Client: The target is the type II toxin-antitoxin system HicB family antitoxin from Ligilactobacillus salivarius: MNKLLRYKDYLGTVEYSLNDKVFFGEVLGIKSLLSYQGNTIEELEEDFKETVEDYLELCNRKKWDPEKTVLCQKGLMPKF

The starting nanobody, numbered sequentially, is: EVQLVESGGGLVQAGGSLRLSCVASGITISNNLMAWYRQPPGNERDWVATIYKNLSAYADSVKGRFTVSRDNAKNTLYLQMNSLEPEDTATYYCWDYDNGIWGQGTLVTVSS

Here is the predicted structure of the unmutated complex.
């Protein structure tokens, strides 16, 4: 059962956890693990859209390429 | 004065759970890029999880066990740690990328 969410240029997976009784998924095509969840399909879709919007906003603010960004790259980690 | 103050660490048996808190004062963290790091005894500080608004990311070693979240009304960042393992023993630090500040750390010890 390959149900995908779509928002702007991004696709996301749809899965259901019987143990947690929650829908969840992750954004495809980005190698940062951008996950989302919801108690209903409608909530899941809303969470997916918000996750994509926040990611694009962050990338724009930091001037990062959305396709190449990993949220925890060496250049982003503080040194001690 | 701008501070991040972690709490919630302690001694827990393997398989147990803890929730860490990071309370910010002097700044509002609701729109900041925030992270949790941990420093195992005798080792370097390692990235654990990052959060920005609704977006979160996790190190492979903690996926499915740890959850980062925030409560904007309380200006607080959380780390829920489930299914703890002895390898999770470390001092856990809150980090604010936007302001460039660390908290003082909270020690988590997981016994076998």
């Amino acid at each position: 059962m390959n149900k995908l969410l779509r928002y702007k240029d991004y696709l996301g997976t749809v899965e259901y956890s019987l143990n947690d009784k929650v829908f969840f998924g992750e954004v495809l095509g980005i190698k940062s693990l951008l996950s989302y969840q919801g108690n209903t399909i409608e909530e899941l879709e809303e969470d997916f859209k918000e996750t994509v919007e926040d990611y694009l906003e962050l990338c724009n603010r930091k001037k990062w390429d959305p396709e190449k960004t990993v949220l925890c790259q060496k250049g982003l980690m503080p040194k001690f | 004065e701008v501070q991040l103050v972690e709490s919630g660490g302690g001694l827990v048996q393997a398989g147990g759970s803890l929730r860490l808190s990071c309370v910010a004062s002097g700044i509002t963290i609701s729109n900041n890029l925030m992270a949790w790091y941990r420093q195992p005894p005798g080792n370097e500080r390692d990235w654990v999880a990052t959060i920005y608004k609704n977006l979160s990311a996790y190190a492979d070693s903690v996926k499915g066990r740890f959850t980062v979240s925030r409560d904007n009304a309380k200006n607080t960042l959380y780390l829920q740690m489930n299914s703890l393992e002895p390898e999770d023993t470390a001092t856990y630090y809150c980090w604010d990328y936007d302001n460039g500040i660390w908290g003082q750390g909270t020690l988590v010890t997981v016994s076998s």

Consultant: All structures and binding outcomes here are computed predictions, not laboratory measurements.

Client: Rate the binder edits leucine 55 to isoleucine, alanine 57 to aspartate and tyrosine 97 to aspartate.

Consultant: Highly beneficial, by prediction, and this becomes the parent. The starting design has no reliable placement on the target. Now, in CDR2, Ile55 nestles against target Leu34, Asp54 and Tyr55, while Asp57 forms a salt bridge with target Lys31 and a hydrogen bond with Ser32. In CDR3, Asp97 pairs with target Lys62. Acids facing lysines plausibly help fix the orientation.

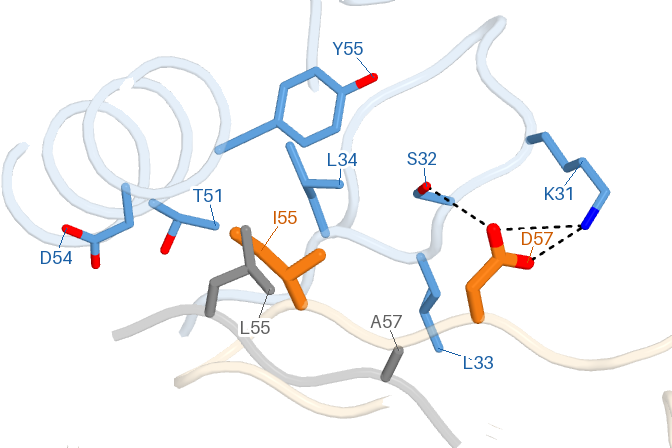
Leucine 55 to isoleucine and alanine 57 to aspartate near target Lys31, Ser32 and Leu34, with old side chains gray, new ones orange and target residues blue. The close-ups each come from a single predicted structure, whose polar contacts are dashed; the description keeps to bonds found in a majority of the models.

Client: True or false: isoleucine 55 to methionine with serine 56 to isoleucine loosens predicted binding.

Consultant: True, greatly, so the parent stays. Both positions keep their partners, but binder Tyr52 leaves target Asp54, and binder Asp57 loses its hydrogen bond to target Ser32. The contacts don't fully explain so large a drop.

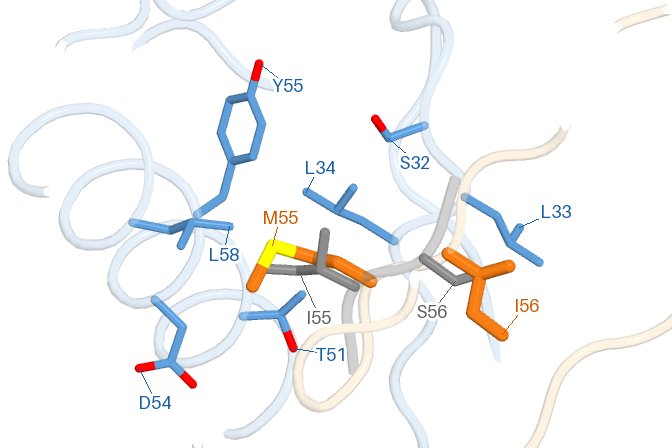
Isoleucine 55 to methionine and serine 56 to isoleucine near target Leu33, Leu34 and Tyr55.

Client: Pick the word for lysine 53 to tyrosine, asparagine 54 to serine and aspartate 98 to lysine: stronger or weaker?

Consultant: Much weaker, the prediction says, with no dependable placement. In the parent, Lys53 pairs with target Asp54, Asn54 hydrogen-bonds to target Ser35 and Thr51, and Asp98 pairs with target Arg61 and Lys62. A lysine at 98 would probably repel those positive charges.

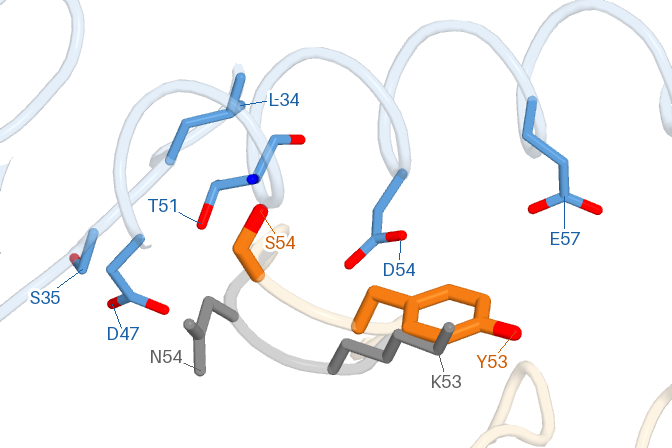
Lysine 53 to tyrosine and asparagine 54 to serine, overlaid on the parent's pose near target Ser35, Thr51 and Asp54.

Client: What is the net effect of aspartate 97 to tryptophan with aspartate 98 to glutamine?

Consultant: A large predicted loss, leaving the binding mode uncertain. Only the two CDR3 acids change, which suggests that their salt bridges to Arg61 and Lys62 on the target's helix matter, although tryptophan's bulk may also interfere.

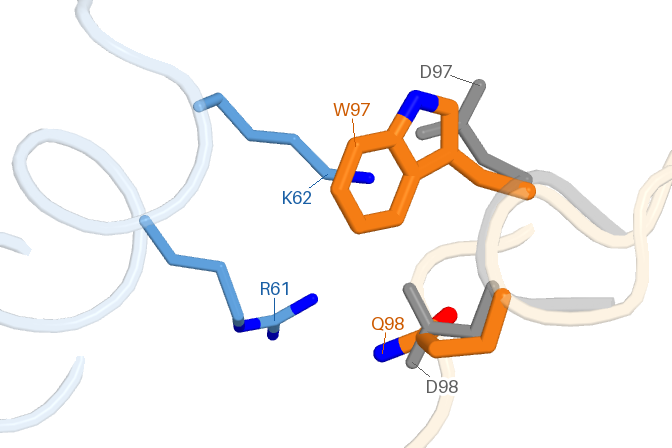
Aspartate 97 to tryptophan and aspartate 98 to glutamine, overlaid on the parent's pose near target Arg61 and Lys62.

Client: With lysine 53 to proline, asparagine 54 to leucine and tyrosine 58 to aspartate, is the binder stronger or weaker?

Consultant: Far weaker as modelled, with no clear docking. Proline cannot pair with target Asp54, and leucine's side chain cannot hydrogen-bond to target Thr51. Proline may also distort CDR2, whose backbone bonds to target Ser35 at position 54 and Lys31 at position 58.

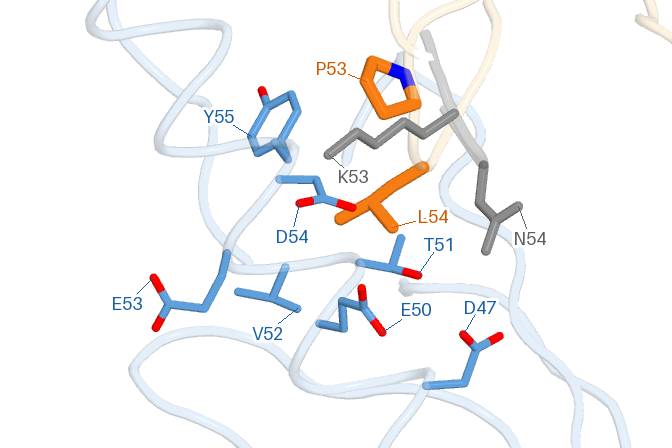
Lysine 53 to proline and asparagine 54 to leucine, overlaid on the parent's pose near target Thr51 and Asp54.

Client: Rate asparagine 54 to threonine, aspartate 97 to threonine and aspartate 98 to glutamine.

Consultant: Very harmful, the model predicts, and the placement becomes unreliable. The replacements are polar, but neither CDR3 position keeps a charge for target Arg61 and Lys62. Threonine may also fit poorly where Asn54 meets target Ser35 and Thr51.

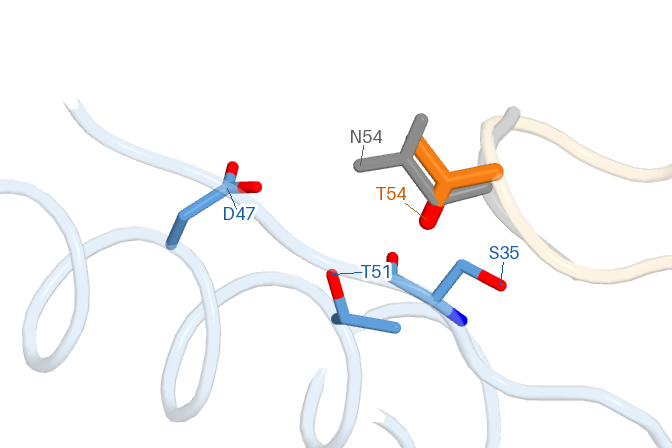
Asparagine 54 to threonine, overlaid on the parent's pose near target Ser35, Asp47 and Thr51.

Client: True or false: leucine 33 to isoleucine, lysine 53 to histidine and aspartate 98 to isoleucine loosen predicted binding.

Consultant: True, by a wide margin. Ile33, in CDR1, still lies against target Leu58 and Lys62, trading Trp64 for Arg61. His53 touches target Asp54 without a salt bridge, Ile98 only grazes target Arg61, and binder Asp57 no longer pairs with target Lys31. Packing apparently cannot replace the lost charge pairs.

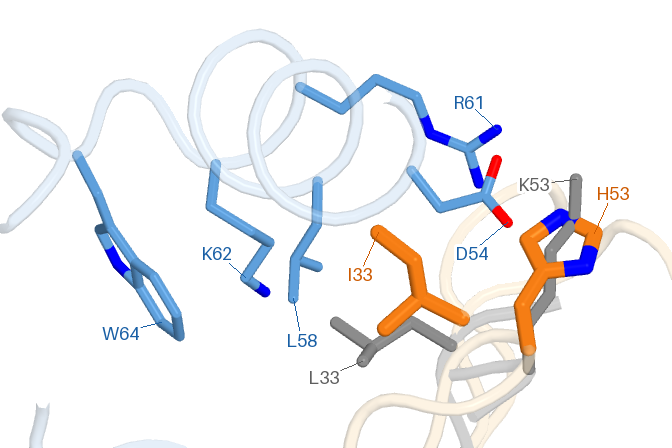
Leucine 33 to isoleucine and lysine 53 to histidine near target Asp54, Leu58 and Lys62.

Client: Pick the word for tyrosine 52 to tryptophan, asparagine 54 to tyrosine and serine 56 to alanine: stronger or weaker?

Consultant: Much weaker in the prediction, with no settled position. The parent's Tyr52 rests on target Asp54 and Leu58 and hydrogen-bonds to Glu57. Tryptophan lacks its hydroxyl, and a ring at 54 may crowd the backbone pairing with target Ser35.

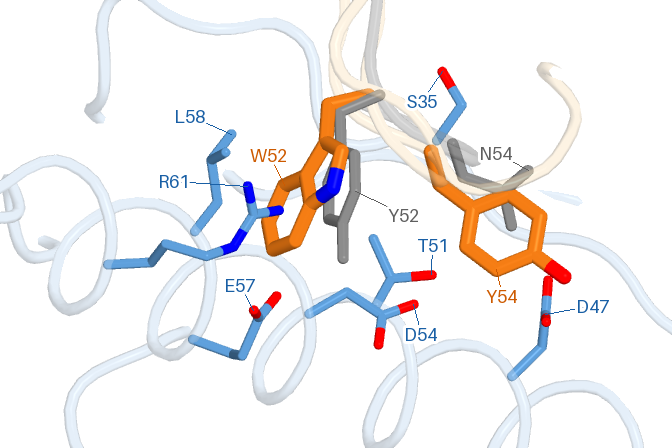
Tyrosine 52 to tryptophan and asparagine 54 to tyrosine, overlaid on the parent's pose near target Ser35, Glu57 and Leu58.

Client: What is the net effect of leucine 33 to alanine with aspartate 57 to serine?

Consultant: A large computed loss. Leucine lies against target Leu58, Lys62 and Trp64, whereas alanine only brushes Leu58 and Arg61. Ser57 keeps the hydrogen bond to target Ser32 and touches Trp64, but gives up the Lys31 salt bridge. Reduced hydrophobic cover on the helix is one plausible cause.

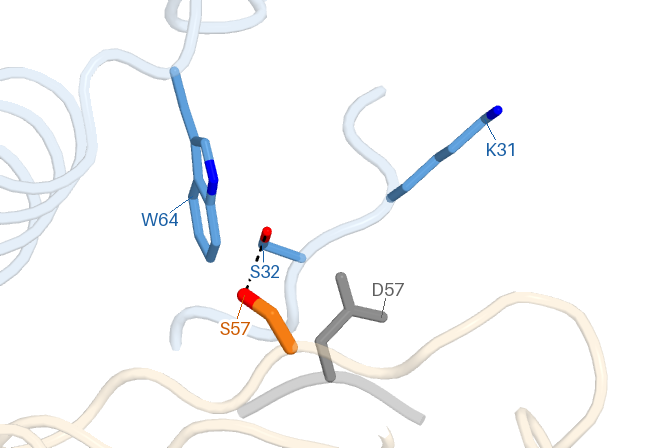
Aspartate 57 to serine near target Lys31, Ser32 and Trp64.

Client: With tyrosine 52 to lysine, serine 56 to tryptophan and aspartate 57 to glutamine, is the binder stronger or weaker?

Consultant: Predicted to be far weaker, without a convincing placement. The edits remove the ring resting on target Leu58 and the charge facing target Lys31, and add bulk where the binder's backbone pairs with target Leu33. Any of these could contribute.

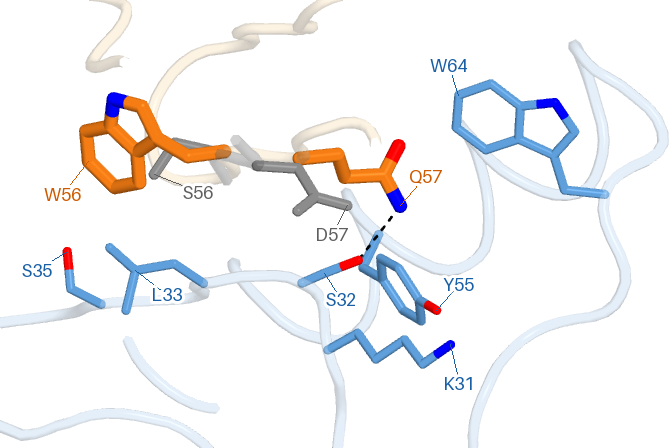
Serine 56 to tryptophan and aspartate 57 to glutamine near target Lys31, Ser32 and Leu33.

Client: Rate isoleucine 55 to alanine with aspartate 97 to glutamine.

Consultant: Very harmful, going by the prediction, with no trustworthy docking. Alanine is probably too small to fill the space between target Leu34 and Tyr55, and glutamine cannot form a salt bridge with target Lys62.

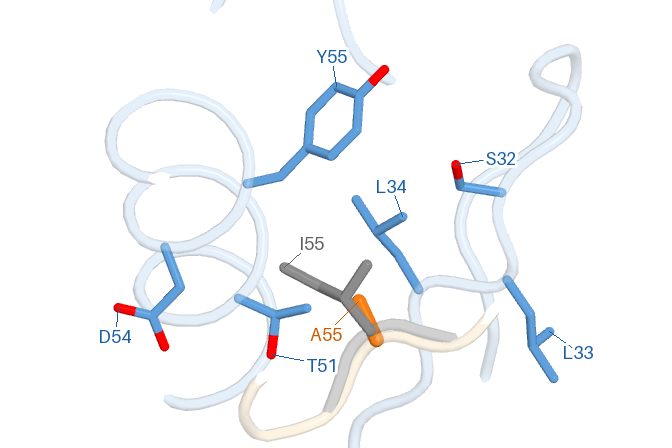
Isoleucine 55 to alanine, overlaid on the parent's pose near target Leu34, Asp54 and Tyr55.

Client: True or false: lysine 53 to arginine, aspartate 57 to histidine and tyrosine 58 to leucine loosen predicted binding.

Consultant: True, plainly though not drastically, so the parent from the first step stays. Arg53 preserves the salt bridge with target Asp54, which may limit the damage. His57 still hydrogen-bonds to target Ser32 but merely touches Lys31, and position 58 loses its backbone bond to that lysine.

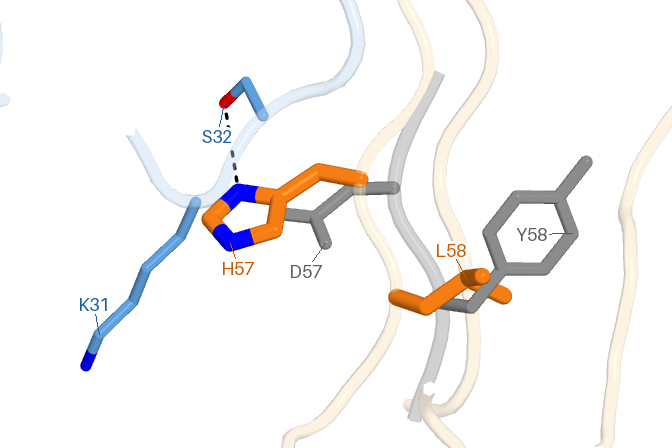
Aspartate 57 to histidine and tyrosine 58 to leucine near target Lys31 and Ser32.

Client: Pick the word for asparagine 54 to glycine with serine 56 to tyrosine: stronger or weaker?

Consultant: Stronger, by prediction, and this becomes the parent. Gly54 gives up asparagine's extra hydrogen bonds but keeps the backbone pairing with target Ser35. Tyr56 keeps the backbone bond to target Leu33 and now packs against it too. Binder Leu33 and Asp97 both gain target Arg61, while Asp98 loses target Lys62, and the salt bridge and backbone bond to target Lys31 disappear. Glycine's flexibility and the ring's packing may seat CDR2 better, but their shares cannot be separated.

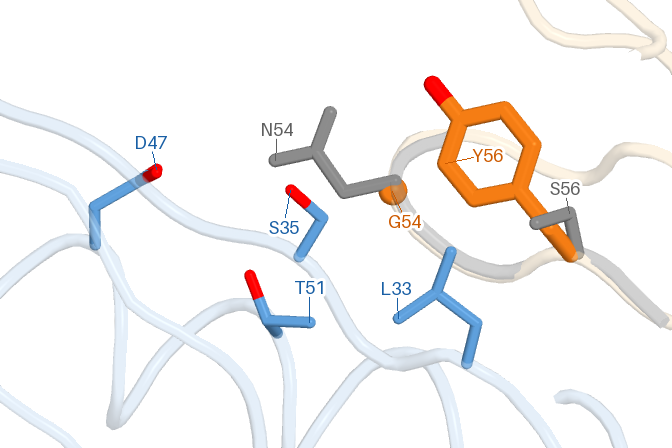
Asparagine 54 to glycine and serine 56 to tyrosine near target Leu33, Ser35 and Thr51.

Client: What is the net effect of glycine 54 to asparagine, isoleucine 55 to leucine and tyrosine 56 to serine?

Consultant: A large predicted loss, and the binder shifts. Asn54 bonds to target Asp47, Thr51 and Asp54 instead of Ser35, Leu55 trades target Leu58 for Thr51, and Ser56 hardly reaches target Leu33. Binder Lys53 loses its salt bridge to target Asp54. This variant differs from the previous parent only by leucine at 55, so isoleucine's shape seems to help hold the backbone pairing in place.

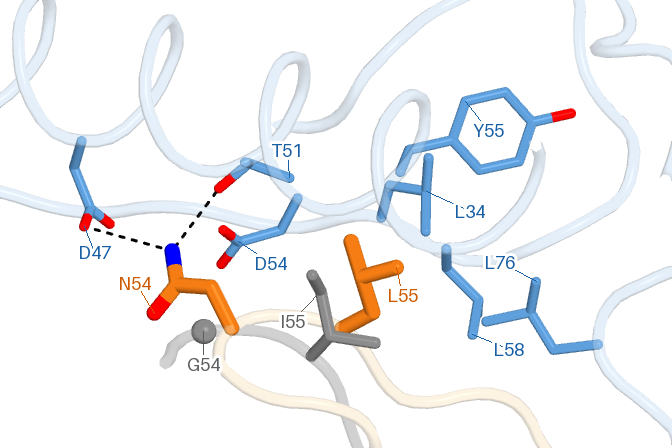
Glycine 54 to asparagine and isoleucine 55 to leucine near target Leu34, Asp47, Thr51 and Asp54.

Client: With tyrosine 56 to serine, aspartate 57 to alanine and aspartate 98 to asparagine, is the binder stronger or weaker?

Consultant: Much weaker as computed, with no reliable placement. The edits remove the ring against target Leu33, the side chain that bonds to target Ser32 and a charge facing target Arg61. The losses probably add up.

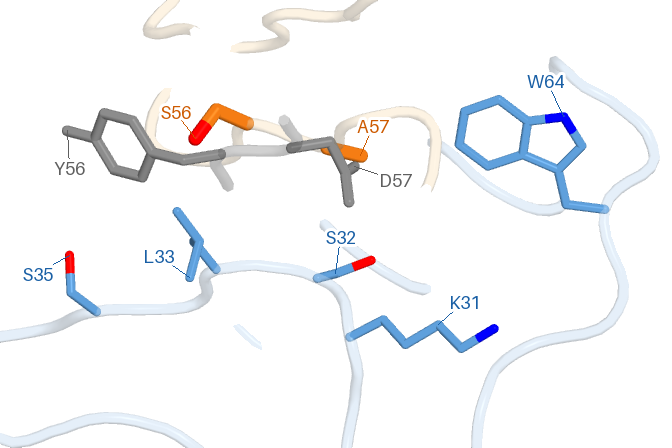
Tyrosine 56 to serine and aspartate 57 to alanine near target Ser32 and Leu33.

Client: Rate glycine 54 to leucine, aspartate 97 to threonine and aspartate 98 to glutamate.

Consultant: Very harmful in the model, leaving the docking uncertain. Glutamate keeps a charge at 98, but threonine forfeits the salt bridges from 97 to target Arg61 and Lys62. Leucine may also crowd the backbone near target Ser35.

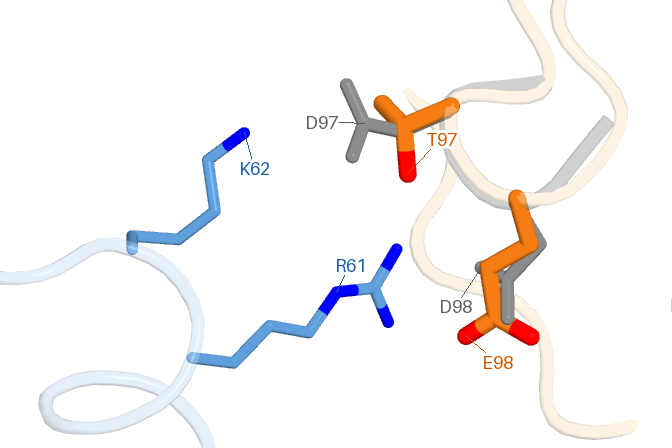
Aspartate 97 to threonine and aspartate 98 to glutamate, overlaid on the parent's pose near target Arg61 and Lys62.

Client: True or false: leucine 33 to alanine, lysine 53 to tryptophan and tyrosine 56 to phenylalanine loosen predicted binding.

Consultant: True, sharply, with no clear binding mode. Phenylalanine keeps a ring for target Leu33, so the likelier causes are lost packing on target Leu58, Arg61 and Lys62, and lost salt bridges from Lys53 to target Asp54 and Glu57.

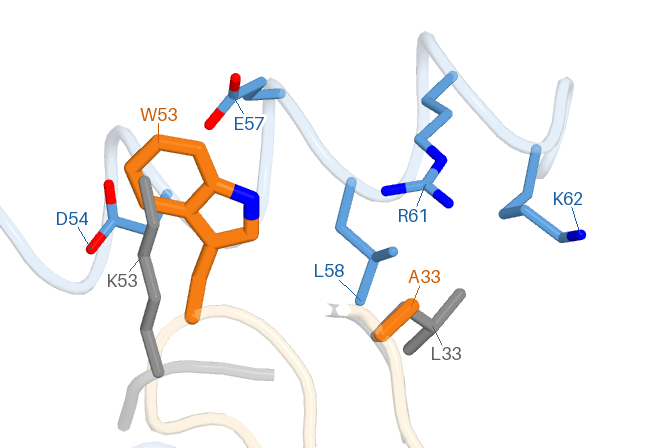
Leucine 33 to alanine and lysine 53 to tryptophan, overlaid on the parent's pose near target Asp54, Glu57 and Leu58.

Client: Which design comes out best?

Consultant: The one carrying Gly54, Ile55, Tyr56, Asp57 and Asp97. Its predicted binding far exceeds the starting design's, with moderate confidence in the interface: EVQLVESGGGLVQAGGSLRLSCVASGITISNNLMAWYRQPPGNERDWVATIYKGIYDYADSVKGRFTVSRDNAKNTLYLQMNSLEPEDTATYYCWDDDNGIWGQGTLVTVSS

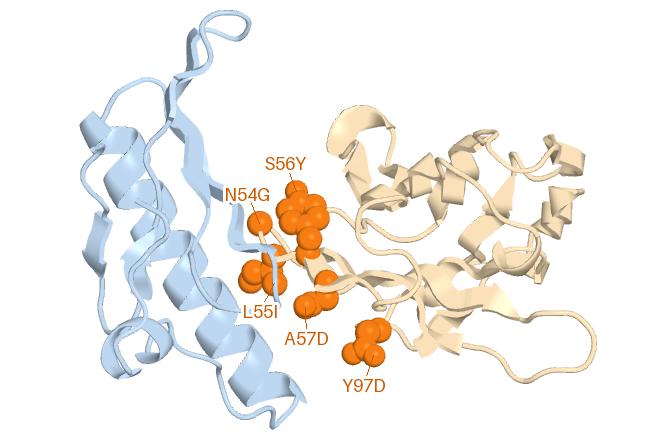
The final complex, with the target pale blue, the binder pale orange and side chains changed from the start as orange spheres.

Client: What does this target want from a binder?

Consultant: The predictions favor a CDR2 backbone paired with the target's strand at Leu33 and Ser35, with glycine at binder position 54, isoleucine at 55 between strand and helix, tyrosine at 56, and aspartate at 57 for target Ser32. Along the helix, they favor binder Leu33 and Tyr52 covering target Leu58, a positive charge at 53 for target Asp54 and Glu57, and aspartates at 97 and 98 for target Arg61 and Lys62.

They disfavor removing those charges, shrinking the binder's hydrophobic side chains at 33 or 55, swapping Ile55 for leucine, and adding bulk at 54. Since every step combines edits, most of these preferences remain inferences.